Client: A phenylalanine in one of the target's loops catches my eye. The target is the UPF0102 protein GBA63_10065 from Rubrobacteraceae, or possibly one domain of it, and I have a 63-residue minibinder.

Target sequence: MPGPPPELRRGLGLNNRPSGKRGERLARRFLEERGYTVVDQNYRTRHGELDLVASKDGTLVVVEVKLRRGTGFGDPLEAITLRKQRTIRAITEEYLLEKSPTFHTLRFDAIGILARSDGVRISHVTDAF

Starting binder: MRRERRREALRRAIRILRQADRAFRRAQENGGASPETIRRAARKWRRSVQFLLEFIARLRREQ

Folding the sequences together gives this model.
Amino acid sequence: MPGPPPELRRGLGLNNRPSGKRGERLARRFLEERGYTVVDQNYRTRHGELDLVASKDGTLVVVEVKLRRGTGFGDPLEAITLRKQRTIRAITEEYLLEKSPTFHTLRFDAIGILARSDGVRISHVTDAF
Amino acid sequence: MRRERRREALRRAIRILRQADRAFRRAQENGGASPETIRRAARKWRRSVQFLLEFIARLRREQ
């Protein structure tokens, strides 16, 4: 279902990026079902973007979403590179200065989504980096 | 120059908060930690949160 976007958009004329947006929609729903409130999405700076920013019990959580497709194996999550980690932290610094959110602690999580022909597997790693 | 120093200070404040939060959680999970040790870790964590939030507010006012 979260398959390649072009086939899903034939004849519709929509200029969406379904695979990226779909992964984020799935991750958002996953978090909301588990008591998180998503307070921001696709926060952009000139250095990149934060996929999701969520809150639960006073914890502000920056969530990186990774969508991949695969057959038959494995962990849907791959390690986030150190360069990407540094970028996400830098964008988060800008986010805090711009939005001034209230929180008791800050956490960086990852959500991996493995799309297979027989369904979707979602993994959530808290405090991933 | 001023911007770099502010960014470095903010990064350090965030790191301090995260370290204090992790230390507090570890103290709670340690079956041998005294109540005094747990309370001390909680106080350090609360101070780090207050410091970071006040620092952010100050940086916004100075921009």
């Amino acid at each position: 279902m979260p398959g390649p976007p072009p086939e899903l958009r034939r004849g519709l004329g929509l200029n969406n990026r379904p695979s990226g947006k779909r992964g984020e929609r799935l991750a958002r729903r996953f978090l909301e079902e588990r008591g998180y409130t998503v307070v921001d999405q696709n926060y952009r700076t000139r250095h990149g973007e934060l996929d999701l920013v969520a809150s639960k019990d006073g914890t502000l959580v920056v969530v990186e979403v990774k969508l991949r497709r695969g057959t038959g194996f494995g962990d849907p999550l791959e390690a986030i590179t150190l360069r990407k980690q540094r970028t996400i932290r830098a964008i988060t610094e800008e986010y805090l200065l711009e939005k001034s959110p209230t929180f008791h602690t800050l956490r960086f999580d990852a959500i991996g989504i493995l799309a297979r022909s027989d369904g979707v597997r979602i993994s959530h790693v808290t405090d991933a980096f | 120059m001023r911007r770099e120093r502010r960014r470095e200070a903010l990064r350090r404040a965030i790191r301090i908060l995260r370290q204090a939060d992790r230390a507090f959680r570890r103290a709670q999970e340690n079956g041998g930690a005294s109540p005094e040790t747990i309370r001390r870790a909680a106080r350090k964590w609360r101070r780090s949160v207050q410091f970071l939030l006040e620092f952010i507010a100050r940086l916004r006012r100075e921009q």

Consultant: That is Phe103, which meets the binder's second helix. The first helix runs past the target's Glu93, Phe108 and Asp127. All structures and outcomes here are computed, not measured. Each candidate is compared with the template, meaning the best design so far.

Client: Would the binder change Q63N tighten or loosen the grip on the target?

Consultant: Loosen it sharply, the prediction says. Gln63, at the binder's tail, only grazes the target's Leu97, yet the shorter asparagine leaves no reliable pose. So faint a contact doesn't explain that.

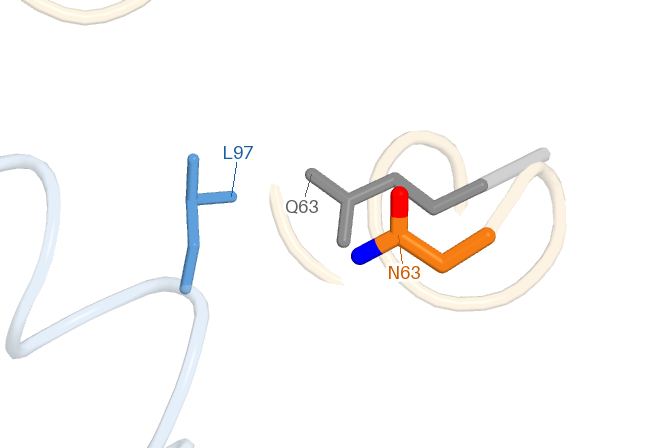
Q63N overlaid on the template's pose near Leu97, with the old side chain gray, the new one orange and target residues blue. Dashes in these pictures mark polar contacts in a single prediction; a bond that most other predictions lack is treated as absent in the text.

Client: What's the likely effect of R18Y?

Consultant: Likely a large loss in binding. Arg18, in the first helix, packs against the target's Phe108, pairs with Asp127 and hydrogen-bonds to Phe129's backbone, though it sits near the like-charged Arg89. Tyrosine yields no dependable pose; its rigid ring may fit poorly.

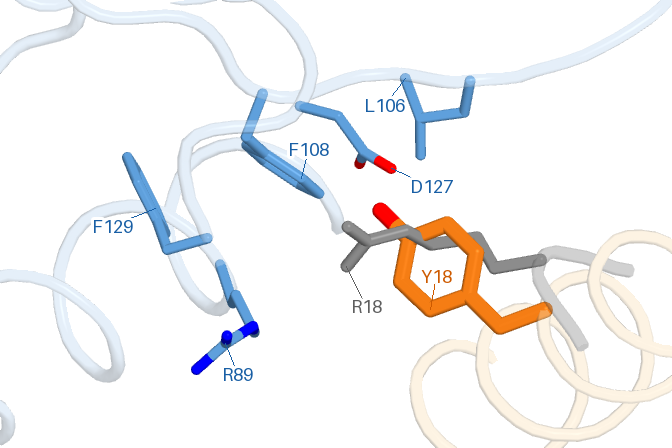
R18Y overlaid near the target's Arg89, Phe108, Asp127 and Phe129.

Client: Would R11M help or hurt the interaction with the target?

Consultant: Hurt it badly, by prediction. Arg11, in the first helix, lies against the target's Glu93 and forms a salt bridge with it. Methionine is long but uncharged, which may be why no convincing complex emerges.

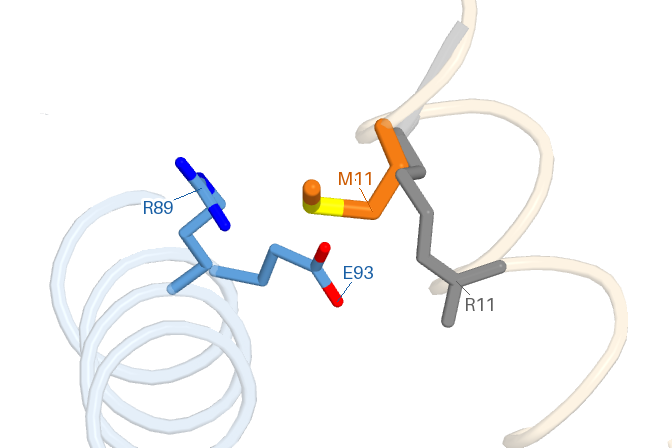
R11M overlaid near the target's Arg89 and Glu93.

Client: Would R11K tighten or loosen the grip?

Consultant: Loosen it greatly in the model, with no settled pose. Lysine keeps the charge, so the target's Glu93 may also need arginine's reach and broad hydrogen-bonding tip.

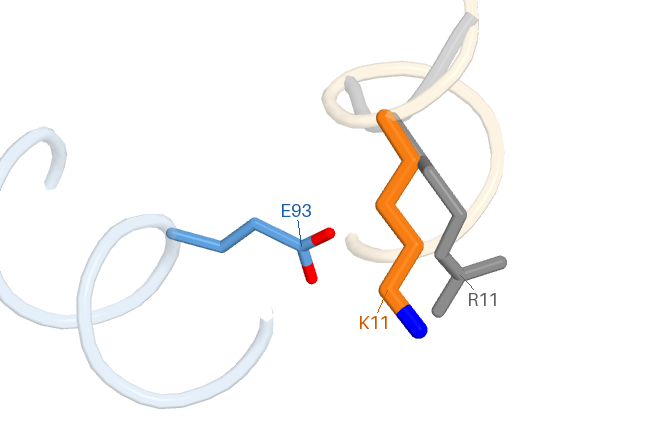
R11K overlaid beside the target's Glu93.

Client: What's the likely effect of L52D?

Consultant: Likely a steep loss in binding. Leu52, in the second helix, packs against the target's Phe103. Aspartate puts a charge by that greasy ring, plausibly a poor match, and the pose becomes uncertain.

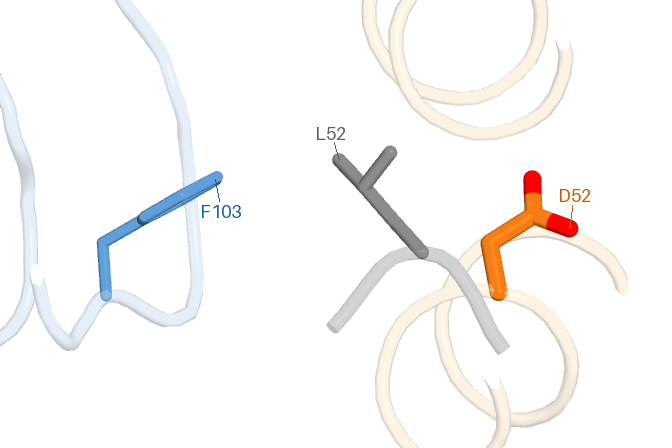
L52D beside the target's Phe103.

Client: Would R7F help or hurt?

Consultant: It's predicted to hurt a great deal. Arg7, early in the first helix, also forms a salt bridge with the target's Glu93. Phenylalanine cannot, which may explain the lack of a credible pose.

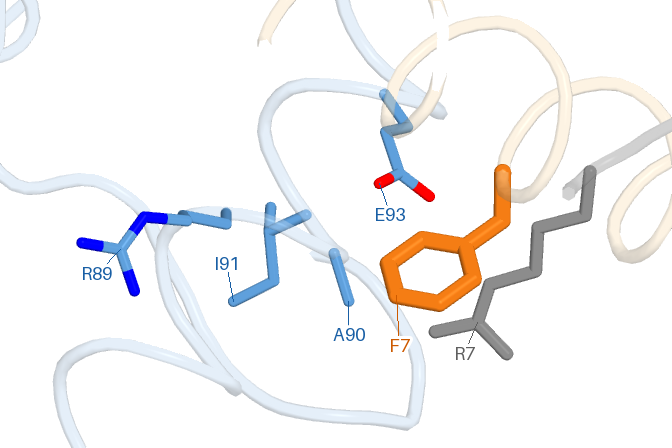
R7F overlaid near the target's Arg89, Ala90 and Glu93.

Client: Would R18A tighten or loosen the grip?

Consultant: Expect it to loosen severely, with no clear pose. Alanine is presumably too short to cover the target's Phe108, and it has no polar tip for Phe129's backbone.

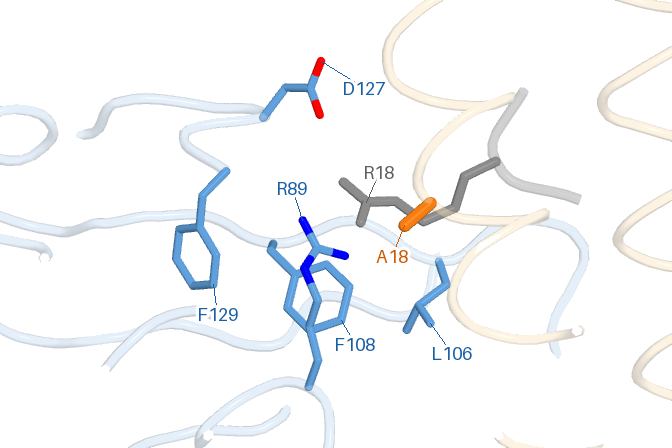
R18A near the target's Arg89, Phe108, Asp127 and Phe129.

Client: What's the likely effect of L53F?

Consultant: Likely a major loss in binding. Leu53, in the second helix, also rests on the target's Phe103. Phenylalanine is still hydrophobic but finds no reliable placement, so its bulk may be the trouble.

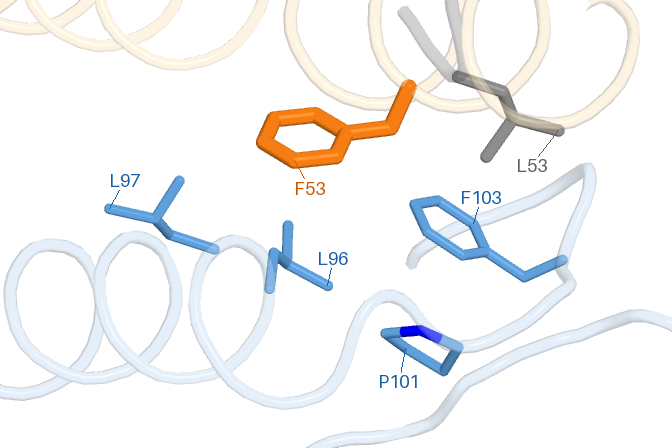
L53F near the target's Leu96, Leu97, Pro101 and Phe103.

Client: Would L10Q help or hurt?

Consultant: Hurt, and heavily, as modelled. Leu10, in the first helix, packs against the target's Glu93 and Leu97. Glutamine leaves the pose unresolved, perhaps because an amide is a poor substitute for nonpolar packing.

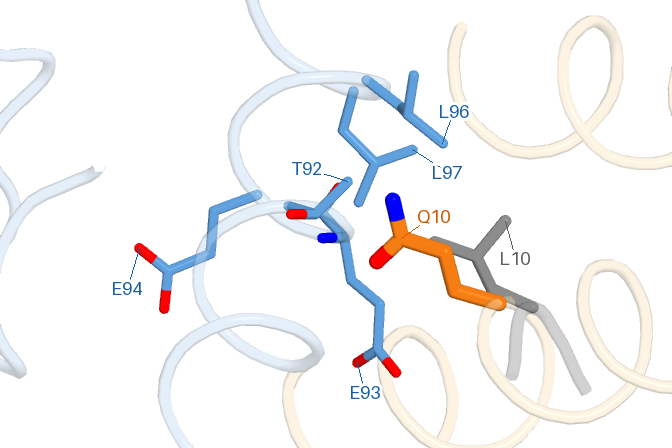
L10Q overlaid near the target's Glu93, Leu96 and Leu97.

Client: Would L52F tighten or loosen the grip?

Consultant: The forecast is a much looser grip, without a trustworthy pose. A ring might stack on the target's Phe103, but leucine's size and shape seem to matter as well as its greasiness.

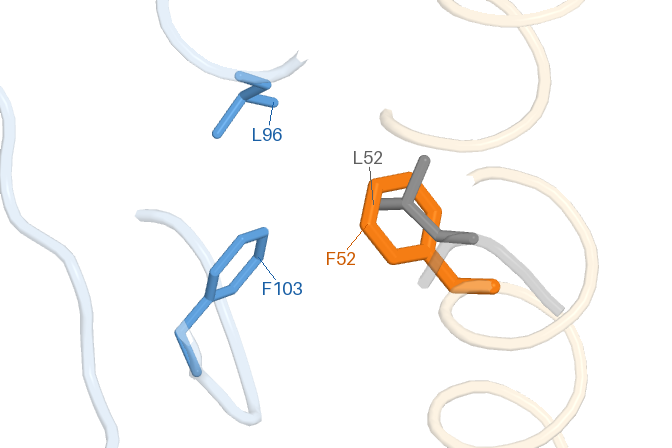
L52F near the target's Leu96 and Phe103.

Client: What's the likely effect of I14V?

Consultant: Likely a large drop in binding. Ile14, in the first helix, packs against the target's Leu96. Valine is just one carbon smaller and could leave a gap, though that hardly explains losing a dependable pose altogether.

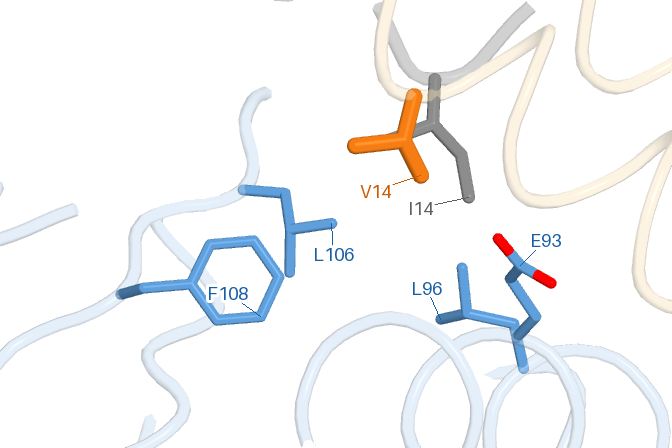
I14V overlaid near the target's Leu96, Leu106 and Phe108.

Client: Would L10A help or hurt?

Consultant: Hurt considerably, the model says, and no firm pose appears. Alanine is nonpolar but probably cannot reach the target's Leu97 as leucine does. Together with glutamine, it suggests a need for hydrophobic bulk.

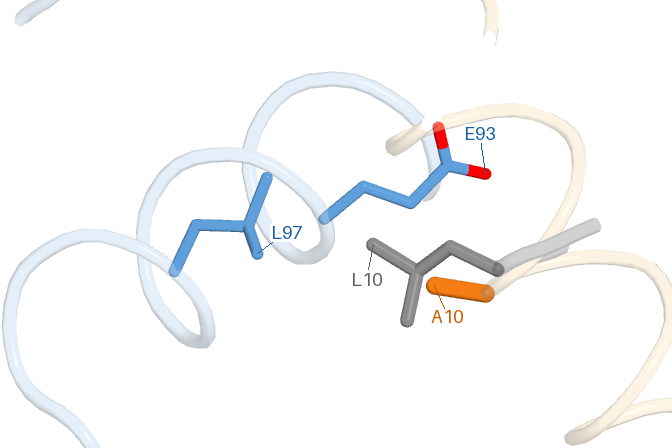
L10A overlaid near the target's Glu93 and Leu97.

Client: Would R11L tighten or loosen the grip?

Consultant: Loosen it drastically, by prediction. Leucine offers the target's Glu93 no salt bridge, and the pose is again doubtful. Neither grease nor charge alone appears to replace arginine here.

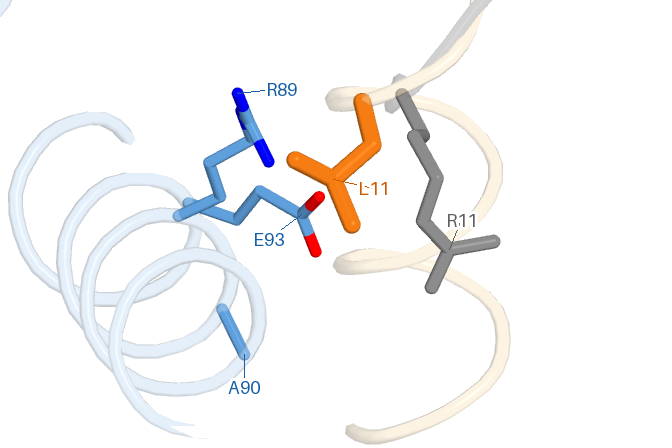
R11L overlaid near the target's Arg89, Ala90 and Glu93.

Client: What's the likely effect of L52K?

Consultant: Likely a heavy loss in binding, with no convincing pose. Leucine's nonpolar contact with the target's Phe103 seems poorly served by a charge of either sign.

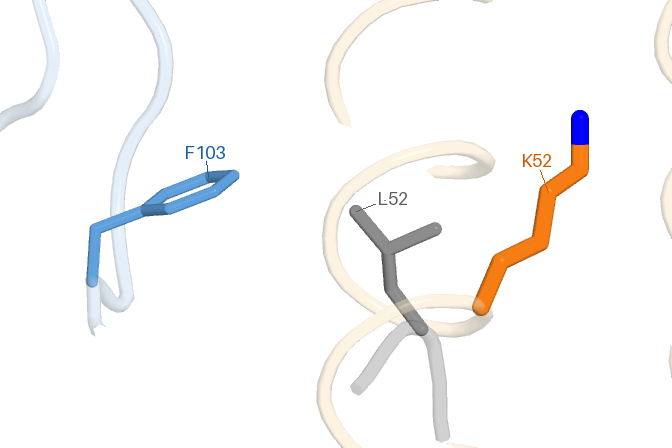
L52K beside the target's Phe103.

Client: Would R18K help or hurt?

Consultant: It's expected to hurt greatly, leaving no secure pose. Lysine keeps the positive charge near the target's Arg89, but may not reproduce arginine's packing on Phe108 or its hydrogen bond to Phe129's backbone.

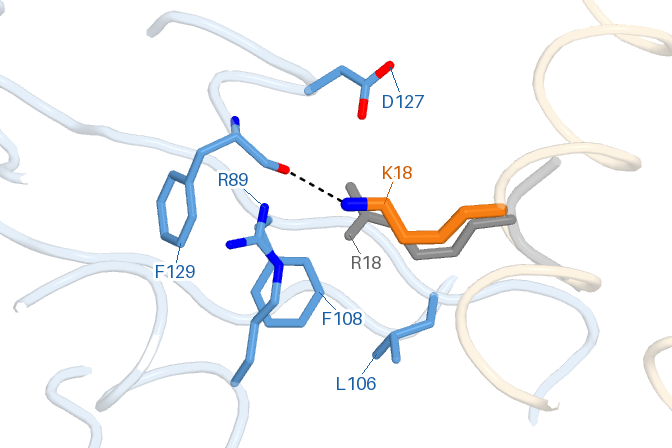
R18K near the target's Arg89, Phe108, Asp127 and Phe129.

Client: Would R15Y tighten or loosen the grip?

Consultant: Tighten it, the prediction says, and this candidate becomes the template. Neither arginine nor tyrosine at this first-helix position touches the target consistently, so contacts don't explain the gain. Shedding a charge from an arginine-rich helix might help indirectly, but that is a guess.

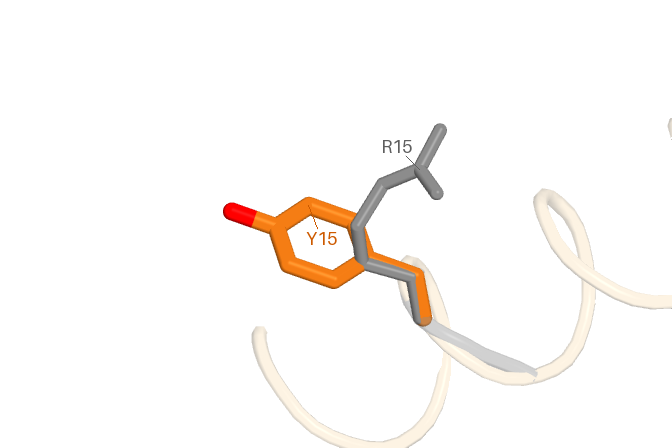
R15Y, with no target residue close enough to draw.

Client: What's the likely effect of R7H?

Consultant: Likely a loss in binding, so the template stands. In it, Arg7 pairs with the target's Glu93 and hydrogen-bonds to Ala90's backbone. Histidine, shorter and mostly neutral, merely brushes Glu93, Glu94 and Leu97. As with phenylalanine, the missing charge and reach probably matter.

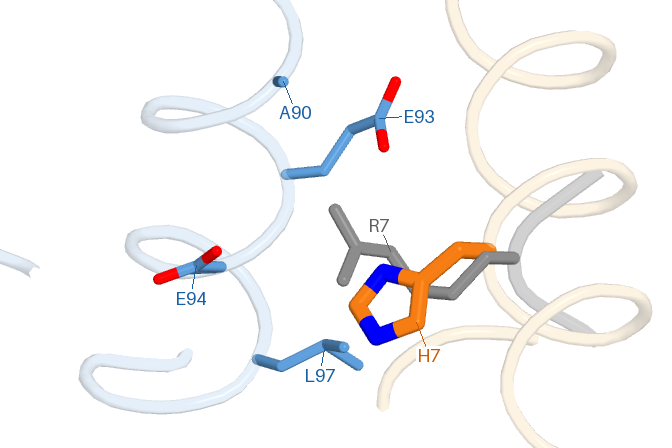
R7H near the target's Ala90, Glu93, Glu94 and Leu97.

Client: Would Q63N help or hurt on this template?

Consultant: Neither, really, as computed, so Gln63 stays. Its glancing touch on the target's Leu97 disappears with asparagine, at no evident cost. The same change fared far worse on the starting design, which suggests that design's pose is easily upset and my explanations for its large losses deserve caution.

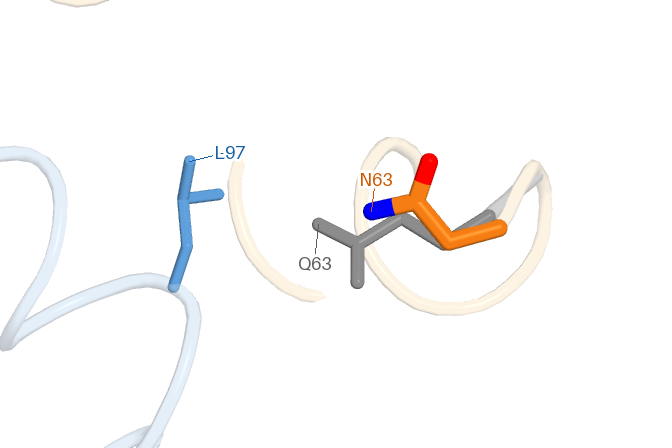
Q63N near the target's Leu97.

Client: Would R18Q tighten or loosen the grip?

Consultant: Tighten it greatly, by prediction, making this the template. Glutamine gives up the salt bridge with the target's Asp127 but keeps the Phe108 packing and the hydrogen bond to Phe129's backbone. It also hydrogen-bonds to Arg89, where arginine faced a like charge. That relief plausibly drives the gain, and a slim, neutral amide offers something tyrosine, alanine and lysine don't, although those were tried before R15Y.

Elsewhere, the binder's Ile14 gains packing on Leu106, Val49 reaches Phe103, and Arg22 hydrogen-bonds to Phe129's backbone. Its Asp21 loses a hydrogen bond to Thr105 but still rests against it.

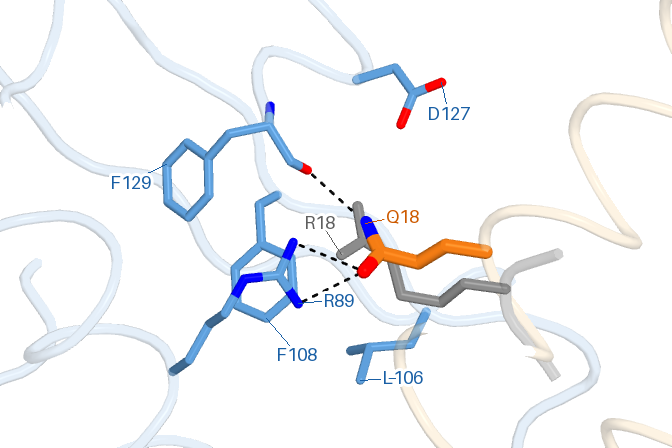
R18Q near the target's Arg89, Phe108, Asp127 and Phe129.

Client: Which design comes out best?

Consultant: The one carrying R15Y/R18Q. Its predicted binding is far better than the start's, and its modelled interface is confident.

Final binder: MRRERRREALRRAIYILQQADRAFRRAQENGGASPETIRRAARKWRRSVQFLLEFIARLRREQ

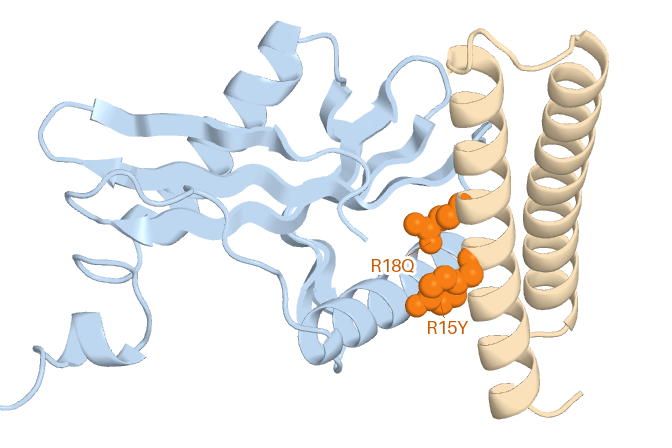
The final complex, with the target pale blue, the binder pale orange and the R15Y/R18Q side chains as orange spheres.

Client: So what does this target want from a binder?

Consultant: The predictions favor a close-fitting aliphatic core: the binder's Leu10 on the target's Leu97, Ile14 on Leu96 and Leu106, and Leu52 and Leu53 on Phe103. Around it, they favor arginines at binder positions 7 and 11 for Glu93, and a neutral hydrogen-bonding glutamine at 18 between Arg89, Phe108 and Phe129. Tyrosine is preferred over arginine at 15, for unclear reasons.

Other modelled contacts go untested. The binder's Arg22 and Arg25 pair with Asp127, Leu17 rests on Thr105, Trp45 and Val49 meet His104, Ile56 and Leu59 cover Leu97, and Arg60 hydrogen-bonds to the backbone of Leu97 and Glu98.

With the caveat that most losses arise on an apparently fragile starting design, the predictions argue against shrinking the side chains at 10 or 14, making 10 or 52 polar, putting rings at 52 or 53, replacing the arginines facing Glu93, or placing a positive charge beside the target's Arg89.